A binder for this XRE family transcriptional regulator had to cover a surface of mixed chemistry. Aromatic and aliphatic side chains on the target's helices lay beside loops with polar groups and exposed backbone. Burying the oily parts is generally favorable, but burying a polar group without giving it a partner carries a cost.

Target sequence: MQFDRNDENYVYGFIGKNVRKYRKAKGLTQAKLAEKANYSKQFISNIENNVHQTFSIGTLWRLSLILEVDMYKLCIEEKKEDEYEEMY

Starting minibinder, 94 residues: SKEAEYLKSFLTNLGNLDIDALFLADEMADKSPEFKKLAKEIRKAKPKERQKLLVSFIKEINKEFSFEERDKIFDKIDERALKLAIKKLKELNQ

Predicted structure:
């Protein structure tokens, strides 16, 4: 199933890409991240692949702690990070 | 309490940032003029704009609150979401 790049849930897409990026940077498998977060591997996979998976702000916070990244950085497009800071 | 633990786990896996943005707006509106402005905008925004406003809200929270304060804020949002889910399940089963 394909997601629409312009759809109303675009922030979920950024989060998925960033979770994958920071997970790989820490050398974690999806299974290991899931274990640390107390979620299923499938839930993590669905988040990373933006496969119609919603989740709570508490889940986002927990992932940010495990990945050791500021929570808001998970929510933004990587190459616009500097521009975002000037925009709010 | 097993039922409560199950429901909490279920809601955590099935949570929704759009709904949580509304809870966050309600929880934080009185914390500063900037949060009050963001909360007003979130309540009237369409989903795409609400997500953008949520990111701004998260950035402001990260700027204004310590780790421990942020942990409490997000725990309270999860608590609100759990209470709503329990209310809705009760309504469906009446």
């Amino acid at each position: 199933m394909q997601f629409d790049r312009n759809d109303e849930n675009y922030v979920y897409g950024f989060i998925g890409k960033n979770v994958r990026k920071y997970r790989k940077a820490k050398g974690l498998t999806q299974a290991k991240l899931a274990e640390k977060a107390n979620y299923s591997k499938q839930f993590i996979s669905n988040i990373e692949n933006n496969v119609h998976q919603t989740f709570s702000i508490g889940t986002l916070w927990r992932l940010s702690l495990i990945l050791e990244v500021d929570m808001y950085k998970l929510c933004i497009e990587e190459k616009k990070e500097d521009e975002y800071e000037e925009m709010y | 309490s097993k039922e409560a633990e199950y429901l909490k786990s279920f809601l955590t896996n099935l949570g929704n940032l759009d709904i949580d943005a509304l809870f966050l707006a309600d929880e934080m509106a009185d914390k500063s003029p900037e949060f009050k402005k963001l909360a007003k905008e979130i309540r009237k925004a369409k989903p795409k704009e609400r997500q953008k406003l949520l990111v701004s809200f998260i950035k402001e929270i990260n700027k204004e609150f310590s780790f421990e304060e942020r942990d409490k804020i997000f725990d309270k949002i999860d608590e609100r979401a759990l209470k709503l889910a329990i209310k809705k399940l009760k309504e469906l089963n009446q």

All structures and outcomes here were computed, with no affinity measurements behind them. Each step made several substitutions in the parent sequence, meaning the best design up to that point, so an outcome belonged to the whole set. Below, binder residues are identified by position, while names such as W61 always belong to the target.

## Step 1: positions 13, 51 and 62

With N to E at position 13, Q to I at 51 and N to Q at 62, predicted affinity climbed. The glutamate, in helix 1, kept its predecessor's contact with target F43, added Y39 and hydrogen-bonded to the S40 backbone. In helix 4, isoleucine gave up a hydrogen bond to N9 but offered V11 a nonpolar neighbor. Glutamine, one carbon longer than asparagine, hydrogen-bonded to D70 and lay against Y72. Any of these could have helped, and all three entered the parent sequence.

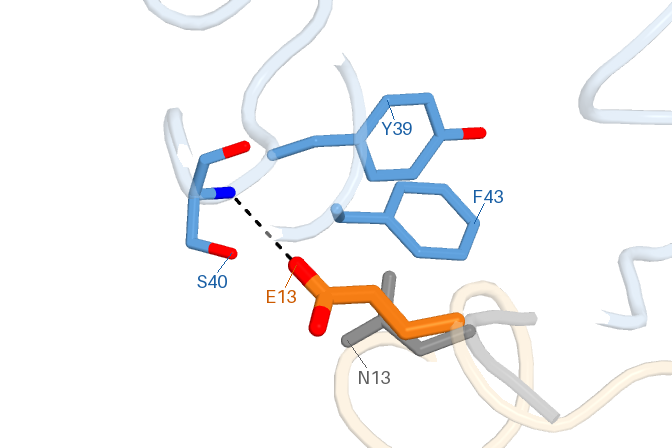
N to E at binder position 13 beside target Y39, S40 and F43, with the old side chain gray, the new one orange and target residues blue. In every panel, a dashed line is a polar contact in that particular model; the text goes by what most predictions agree on, which may be fewer bonds.

## Step 2: positions 13, 48 and 54

The variant with E to A at position 13, K to S at 48 and L to I at 54 was predicted to bind worse. Alanine still touched F43 but lost Y39 and the S40 hydrogen bond. Serine preserved the contact with E8, though without lysine's complementary charge. Isoleucine settled against I57, while binder position 58 lost that same contact. The parent sequence stayed.

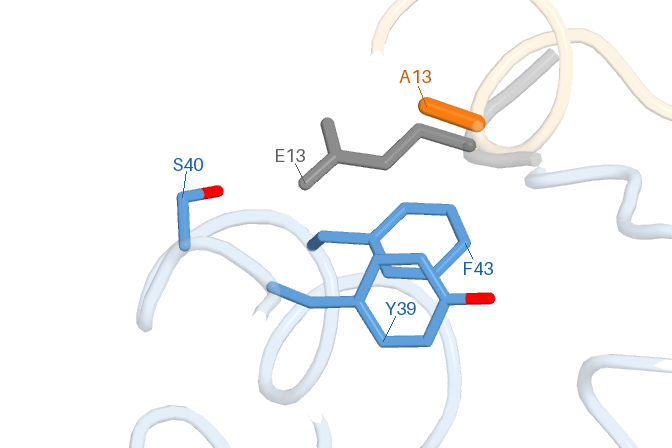
E to A at binder position 13, with target Y39, S40 and F43.

## Step 3: positions 48, 55 and 74

For K to N at position 48, V to I at 55 and F to L at 74, there was reason to expect much weaker binding. No reliable bound arrangement emerged, and the set was dropped. The phenylalanine in helix 5 had spanned I57, W61 and M71, which a smaller leucine might have covered poorly.

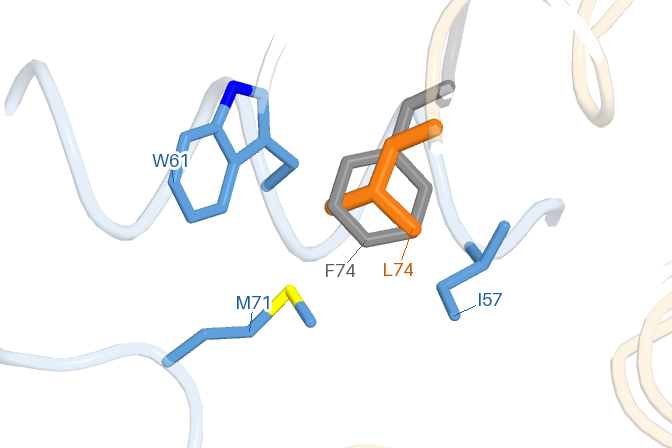
F to L at binder position 74, with target I57, W61 and M71.

## Step 4: positions 13, 59 and 78

Changing E to Q at position 13, K to M at 59 and D to V at 78 seemed to do little to predicted binding. Glutamine held Y39 and F43 without the hydrogen bonds. Methionine kept Y72 and reached Y84 and Y88 near the target's C-terminus, while valine, like aspartate, only grazed S56 and G58. Gains and losses may have cancelled, and nothing was carried forward.

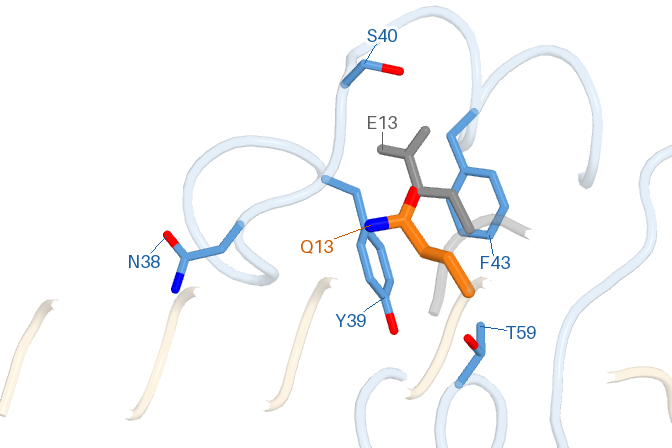
E to Q at binder position 13, with target N38, Y39, S40, F43 and T59.

## Step 5: positions 48, 67 and 78

For K to L at position 48, F to Y at 67 and D to L at 78, the computed verdict was much worse binding. The variant could not be docked convincingly and was discarded. It had removed a positive charge near E8 and added a hydroxyl to the ring lying against W61 and L65, either of which could have been costly.

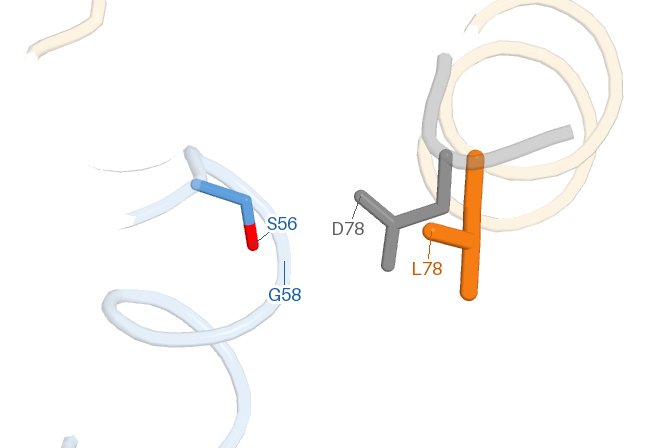
D to L at binder position 78, laid onto the parent's pose beside target S56 and G58.

## Step 6: positions 15, 24 and 55

Computed against the parent sequence, G to I at position 15, L to N at 24 and V to T at 55 came out strongly negative for binding. The binder's placement became uncertain, and the set was rejected. The loop glycine had made backbone hydrogen bonds with T54 and F55, and branched isoleucine permits far fewer backbone shapes. The other substitutions made two nonpolar positions polar.

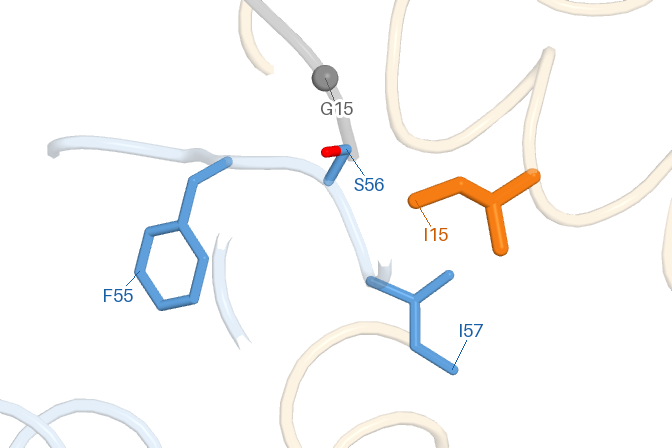
G to I at binder position 15, laid onto the parent's pose beside target F55, S56 and I57.

## Step 7: positions 55, 62 and 71

With V to T at position 55, Q to R at 62 and D to A at 71, predicted affinity slipped. Arginine formed a salt bridge with D70, but the set still failed to displace the parent sequence. Alanine touched W61 without aspartate's hydrogen bond, and threonine brought a hydroxyl to the largely nonpolar surface of Y72 and C75. Those changes may have outweighed any benefit from the ion pair.

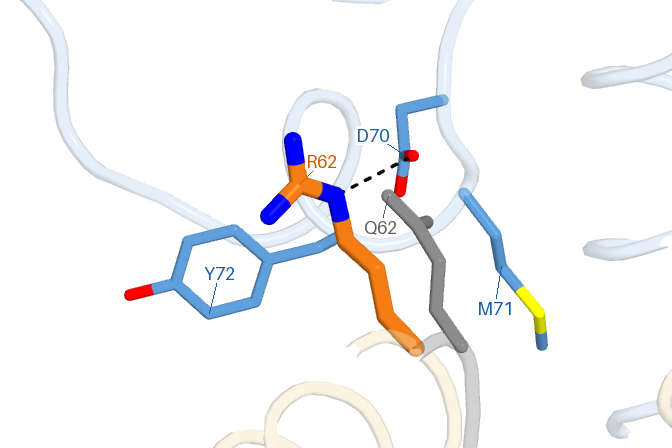
Q to R at binder position 62, with target D70, M71 and Y72.

## Step 8: positions 51, 67 and 70

The variant with I to A at position 51, F to W at 67 and R to H at 70 was predicted to bind far worse. It had no trustworthy pose and was set aside. Alanine offered less surface to V11. The other substitutions reshaped two helix 5 residues resting on W61, where tryptophan may have been too bulky and histidine too short.

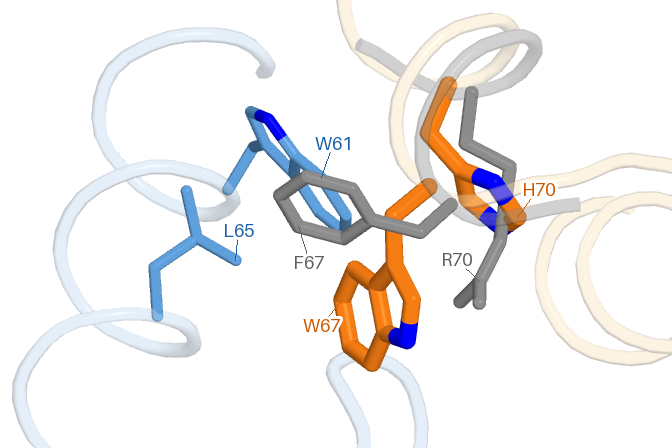
F to W at binder position 67 and R to H at 70, with target W61 and L65.

## Step 9: positions 13, 15 and 52

E to M at position 13, G to D at 15 and K to D at 52 gave reason to expect weaker binding. Methionine found no lasting contact, while the aspartate at 52 hydrogen-bonded to Y10. The aspartate at 15 kept glycine's backbone bonds, but binder positions 16 and 17 lost theirs to F55, suggesting a disturbed loop. None was retained.

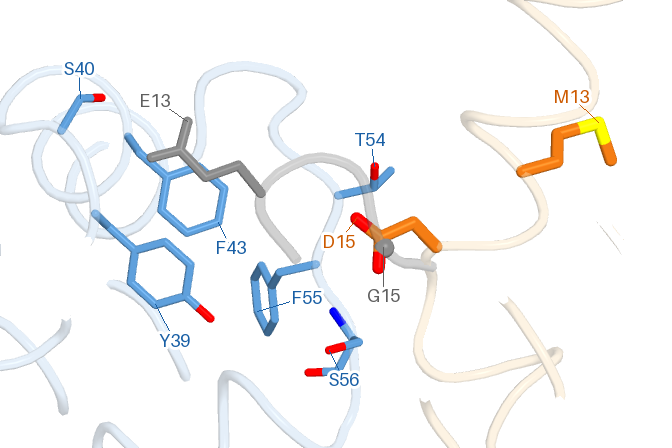
G to D at binder position 15 and E to M at 13, with target Y39, S40, F43, T54, F55 and S56.

## Step 10: positions 48, 51 and 74

Changing K to R at position 48, I to S at 51 and F to I at 74 seemed to hurt predicted binding badly. Arginine did not hold the E8 contact, serine set a small polar group against V11, and isoleucine no longer reached M71. Position 13 also lost its contacts with Y39, S40 and F43. Thinner nonpolar packing was a plausible cause, and the parent sequence stood.

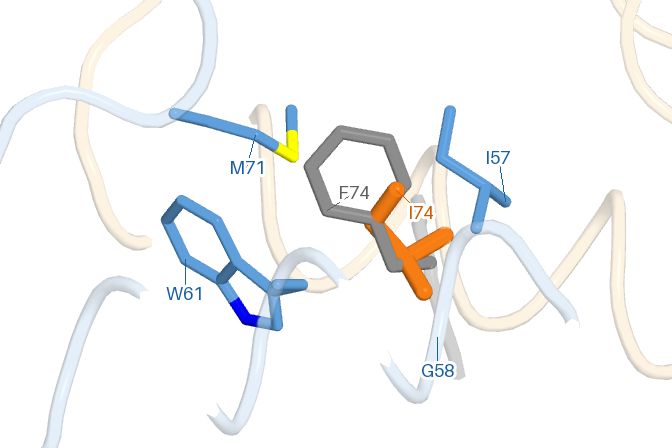
F to I at binder position 74, with target I57, G58, W61 and M71.

## Step 11: positions 20, 48 and 67

The computed verdict on D to Y at position 20, K to M at 48 and F to H at 67 was much poorer binding. No dependable complex was found, and the set was dropped. The helix 2 aspartate had hydrogen-bonded to the I57 backbone, a close interaction that bulky tyrosine would probably struggle to reproduce. Histidine also brought polarity beside W61 and L65.

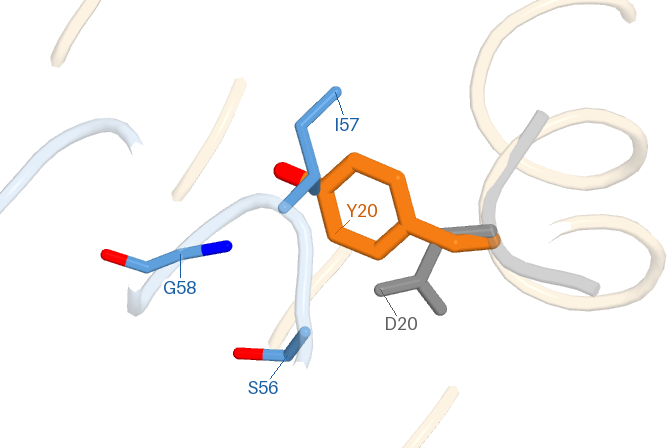
D to Y at binder position 20, laid onto the parent's pose beside target S56, I57 and G58.

## Step 12: positions 12 and 13

Against the parent sequence, T to S at position 12 with E to M at 13 was computed to be roughly flat for binding. Serine kept the backbone bond to T59 and added hydrogen bonds with S56. Methionine lay on Y39 and F43, unlike in step 9, so its placement apparently depended on the accompanying substitutions. Neither was adopted.

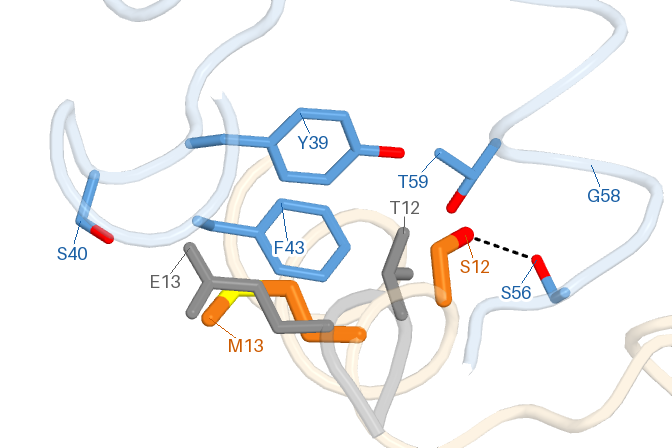
E to M at binder position 13 and T to S at 12, with target Y39, S40, F43, S56, G58 and T59.

## Step 13: positions 17 and 59

With L to V at position 17 and K to P at 59, predicted affinity fell sharply. The pose was unresolved and the pair was discarded. Leucine had fitted among Y12, F55 and I57, which shorter valine might not have reached. Proline lacks a backbone NH and could have distorted helix 4 where it met Y72.

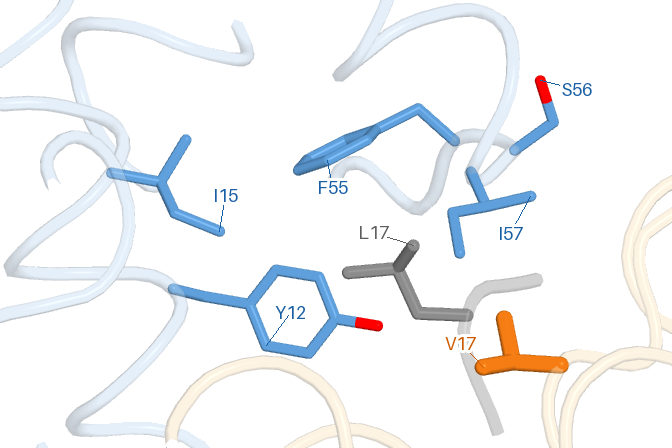
L to V at binder position 17, laid onto the parent's pose beside target Y12, I15, F55, S56 and I57.

## Step 14: positions 42, 71 and 74

The variant with I to T at position 42, D to Q at 71 and F to Y at 74 was predicted to bind better. Tyrosine preserved the contacts with I57, W61 and M71, and glutamine lay against W61 where aspartate had hydrogen-bonded. Position 42, in helix 3, had no stable target contact either way. Position 55 gained V11 and Y72, although positions 13, 15 and 16 lost hydrogen bonds. The contacts did not single out a cause, and all three substitutions joined the parent sequence.

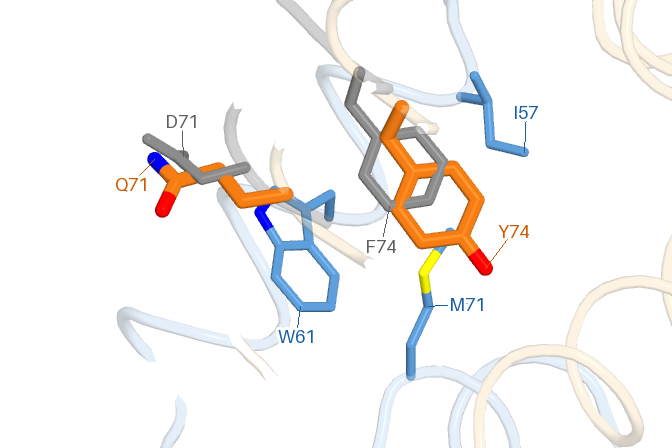
F to Y at binder position 74 and D to Q at 71, with target I57, W61 and M71.

## Step 15: positions 16 and 59

After N to M at position 16 and K to L at 59, much weaker binding was expected. Without a credible pose, the pair was rejected. Asparagine had only brushed the target but may have shaped the binder's loop. Lysine had rested on Y72, yet methionine was tolerated there in step 4, so lost charge alone was an unconvincing explanation.

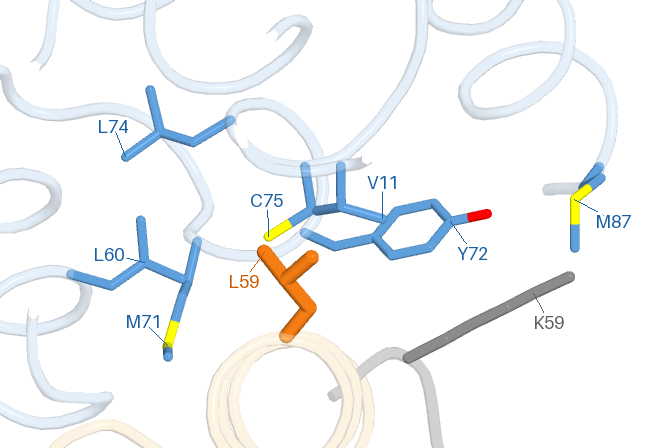
K to L at binder position 59, laid onto the parent's pose near target V11, M71, Y72 and C75.

## Step 16: positions 52 and 67

Changing K to L at position 52 and F to L at 67 seemed to help predicted binding. Leucine at 52 lay against Y10, whereas lysine had touched N9, plausibly a better nonpolar match. Leucine at 67 kept W61 while giving up L65, so a ring was not required there. Position 15 also regained its backbone bond with F55. Both substitutions were carried forward.

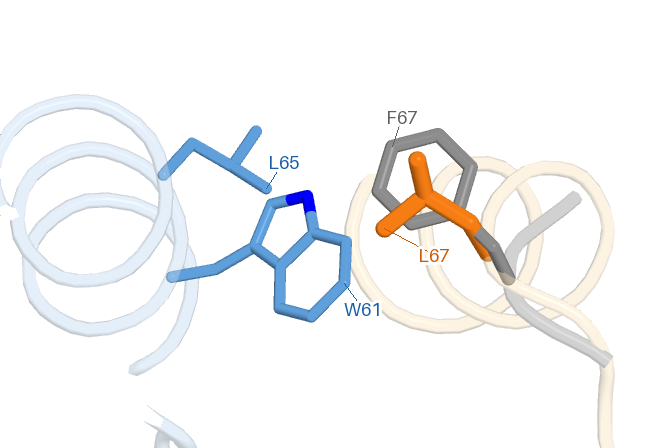
F to L at binder position 67, with target W61 and L65.

## Step 17: positions 16 and 55

For N to I at position 16 and V to F at 55, the computed verdict was far worse binding. Phenylalanine kept C75 and reached V11, F14 and I15 but lost Y72, while isoleucine only skimmed the target. The wider contacts did not explain the drop, though crowding by the ring or a strained loop might have. The parent sequence was kept.

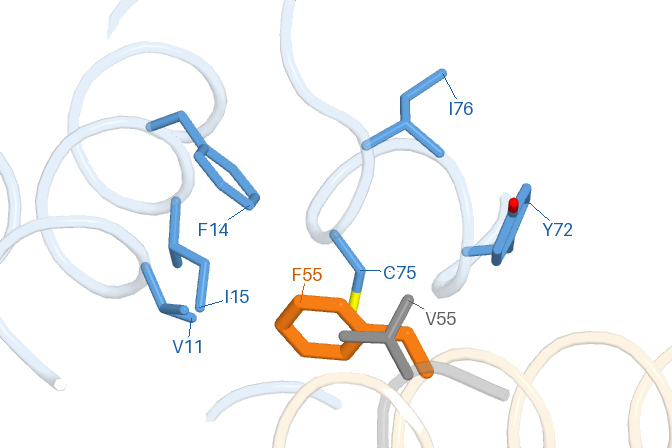
V to F at binder position 55, with target V11, F14, I15, Y72, C75 and I76.

## Step 18: positions 52 and 55

Computed against the parent sequence, L to F at position 52 with V to A at 55 was negative for binding. Phenylalanine spread from Y10 onto R5, V11 and F14, while alanine kept only C75. Binder positions 54 and 58 both lost I57, suggesting that helix 4 sat differently. The pair was not kept.

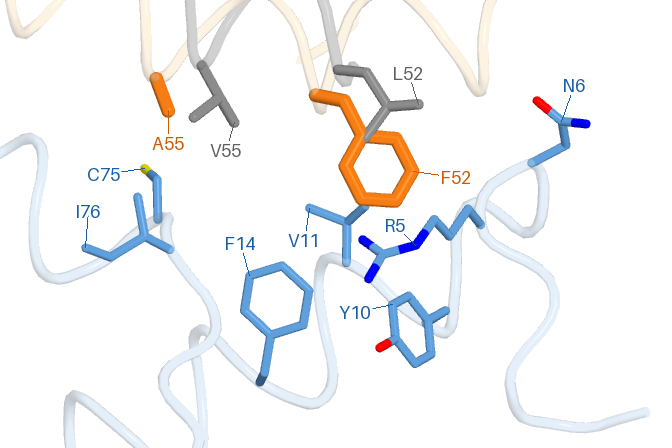
V to A at binder position 55 and L to F at 52, with target R5, Y10, V11, F14 and C75.

## Step 19: positions 16 and 17

With N to W at position 16 and L to Y at 17, predicted affinity declined. Tryptophan made no persistent contact. Tyrosine touched only T54, abandoning leucine's place among Y12, F55, S56 and I57, and position 15 lost its backbone bond with F55. The rings probably did not fit this stretch, and both were dropped.

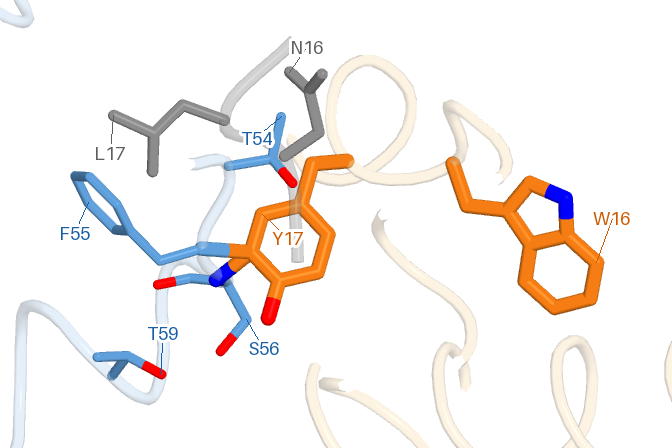
L to Y at binder position 17 and N to W at 16, with the old binder laid onto the new pose beside target T54, F55, S56 and T59.

## What the target wanted from a binder

The best design was the one from step 16, combining the substitutions of steps 1, 14 and 16. It was predicted to bind far better than the start, with a confidently modelled interface.

Final sequence: SKEAEYLKSFLTELGNLDIDALFLADEMADKSPEFKKLAKETRKAKPKERILLLVSFIKEIQKEFSLEERQKIYDKIDERALKLAIKKLKELNQ

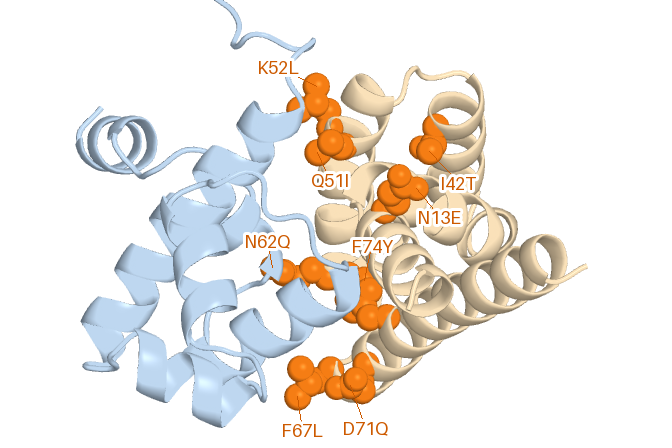
The final complex, with the target pale blue, the binder pale orange and side chains that differ from the start as orange spheres.

The predictions favored close nonpolar packing around target I57, which met the binder's leucines at 17 and 54, isoleucines at 58 and 77, and tyrosine at 74. Position 74 did best with an aromatic ring spanning I57, W61 and M71. Leucine at 67, arginine at 70 and glutamine at 71 completed the cover of W61. Along helix 4, medium aliphatic side chains were favored: isoleucine at 51 for V11 and Y12, leucine at 52 for Y10, and valine at 55 for Y72 and C75, with lysine at 59 also resting on Y72.

The favored polar groups had specific partners. Glycine at 15 bonded through its backbone to T54 and F55, aspartate at 20 to the I57 backbone, and glutamine to D70 from position 62 and to W61 from 71. Position 13 was more permissive, accepting glutamate, glutamine or, in one setting, methionine.

The predictions argued against small residues at 51, aliphatic ones at 74, larger or more polar rings at 67, and proline in helix 4. Every variant that altered positions 15, 16, 17, 48 or 55 also fared worse, although no substitution was tested alone. Extra bulk or a new salt bridge did not by itself signal better predicted binding when neighboring contacts were lost.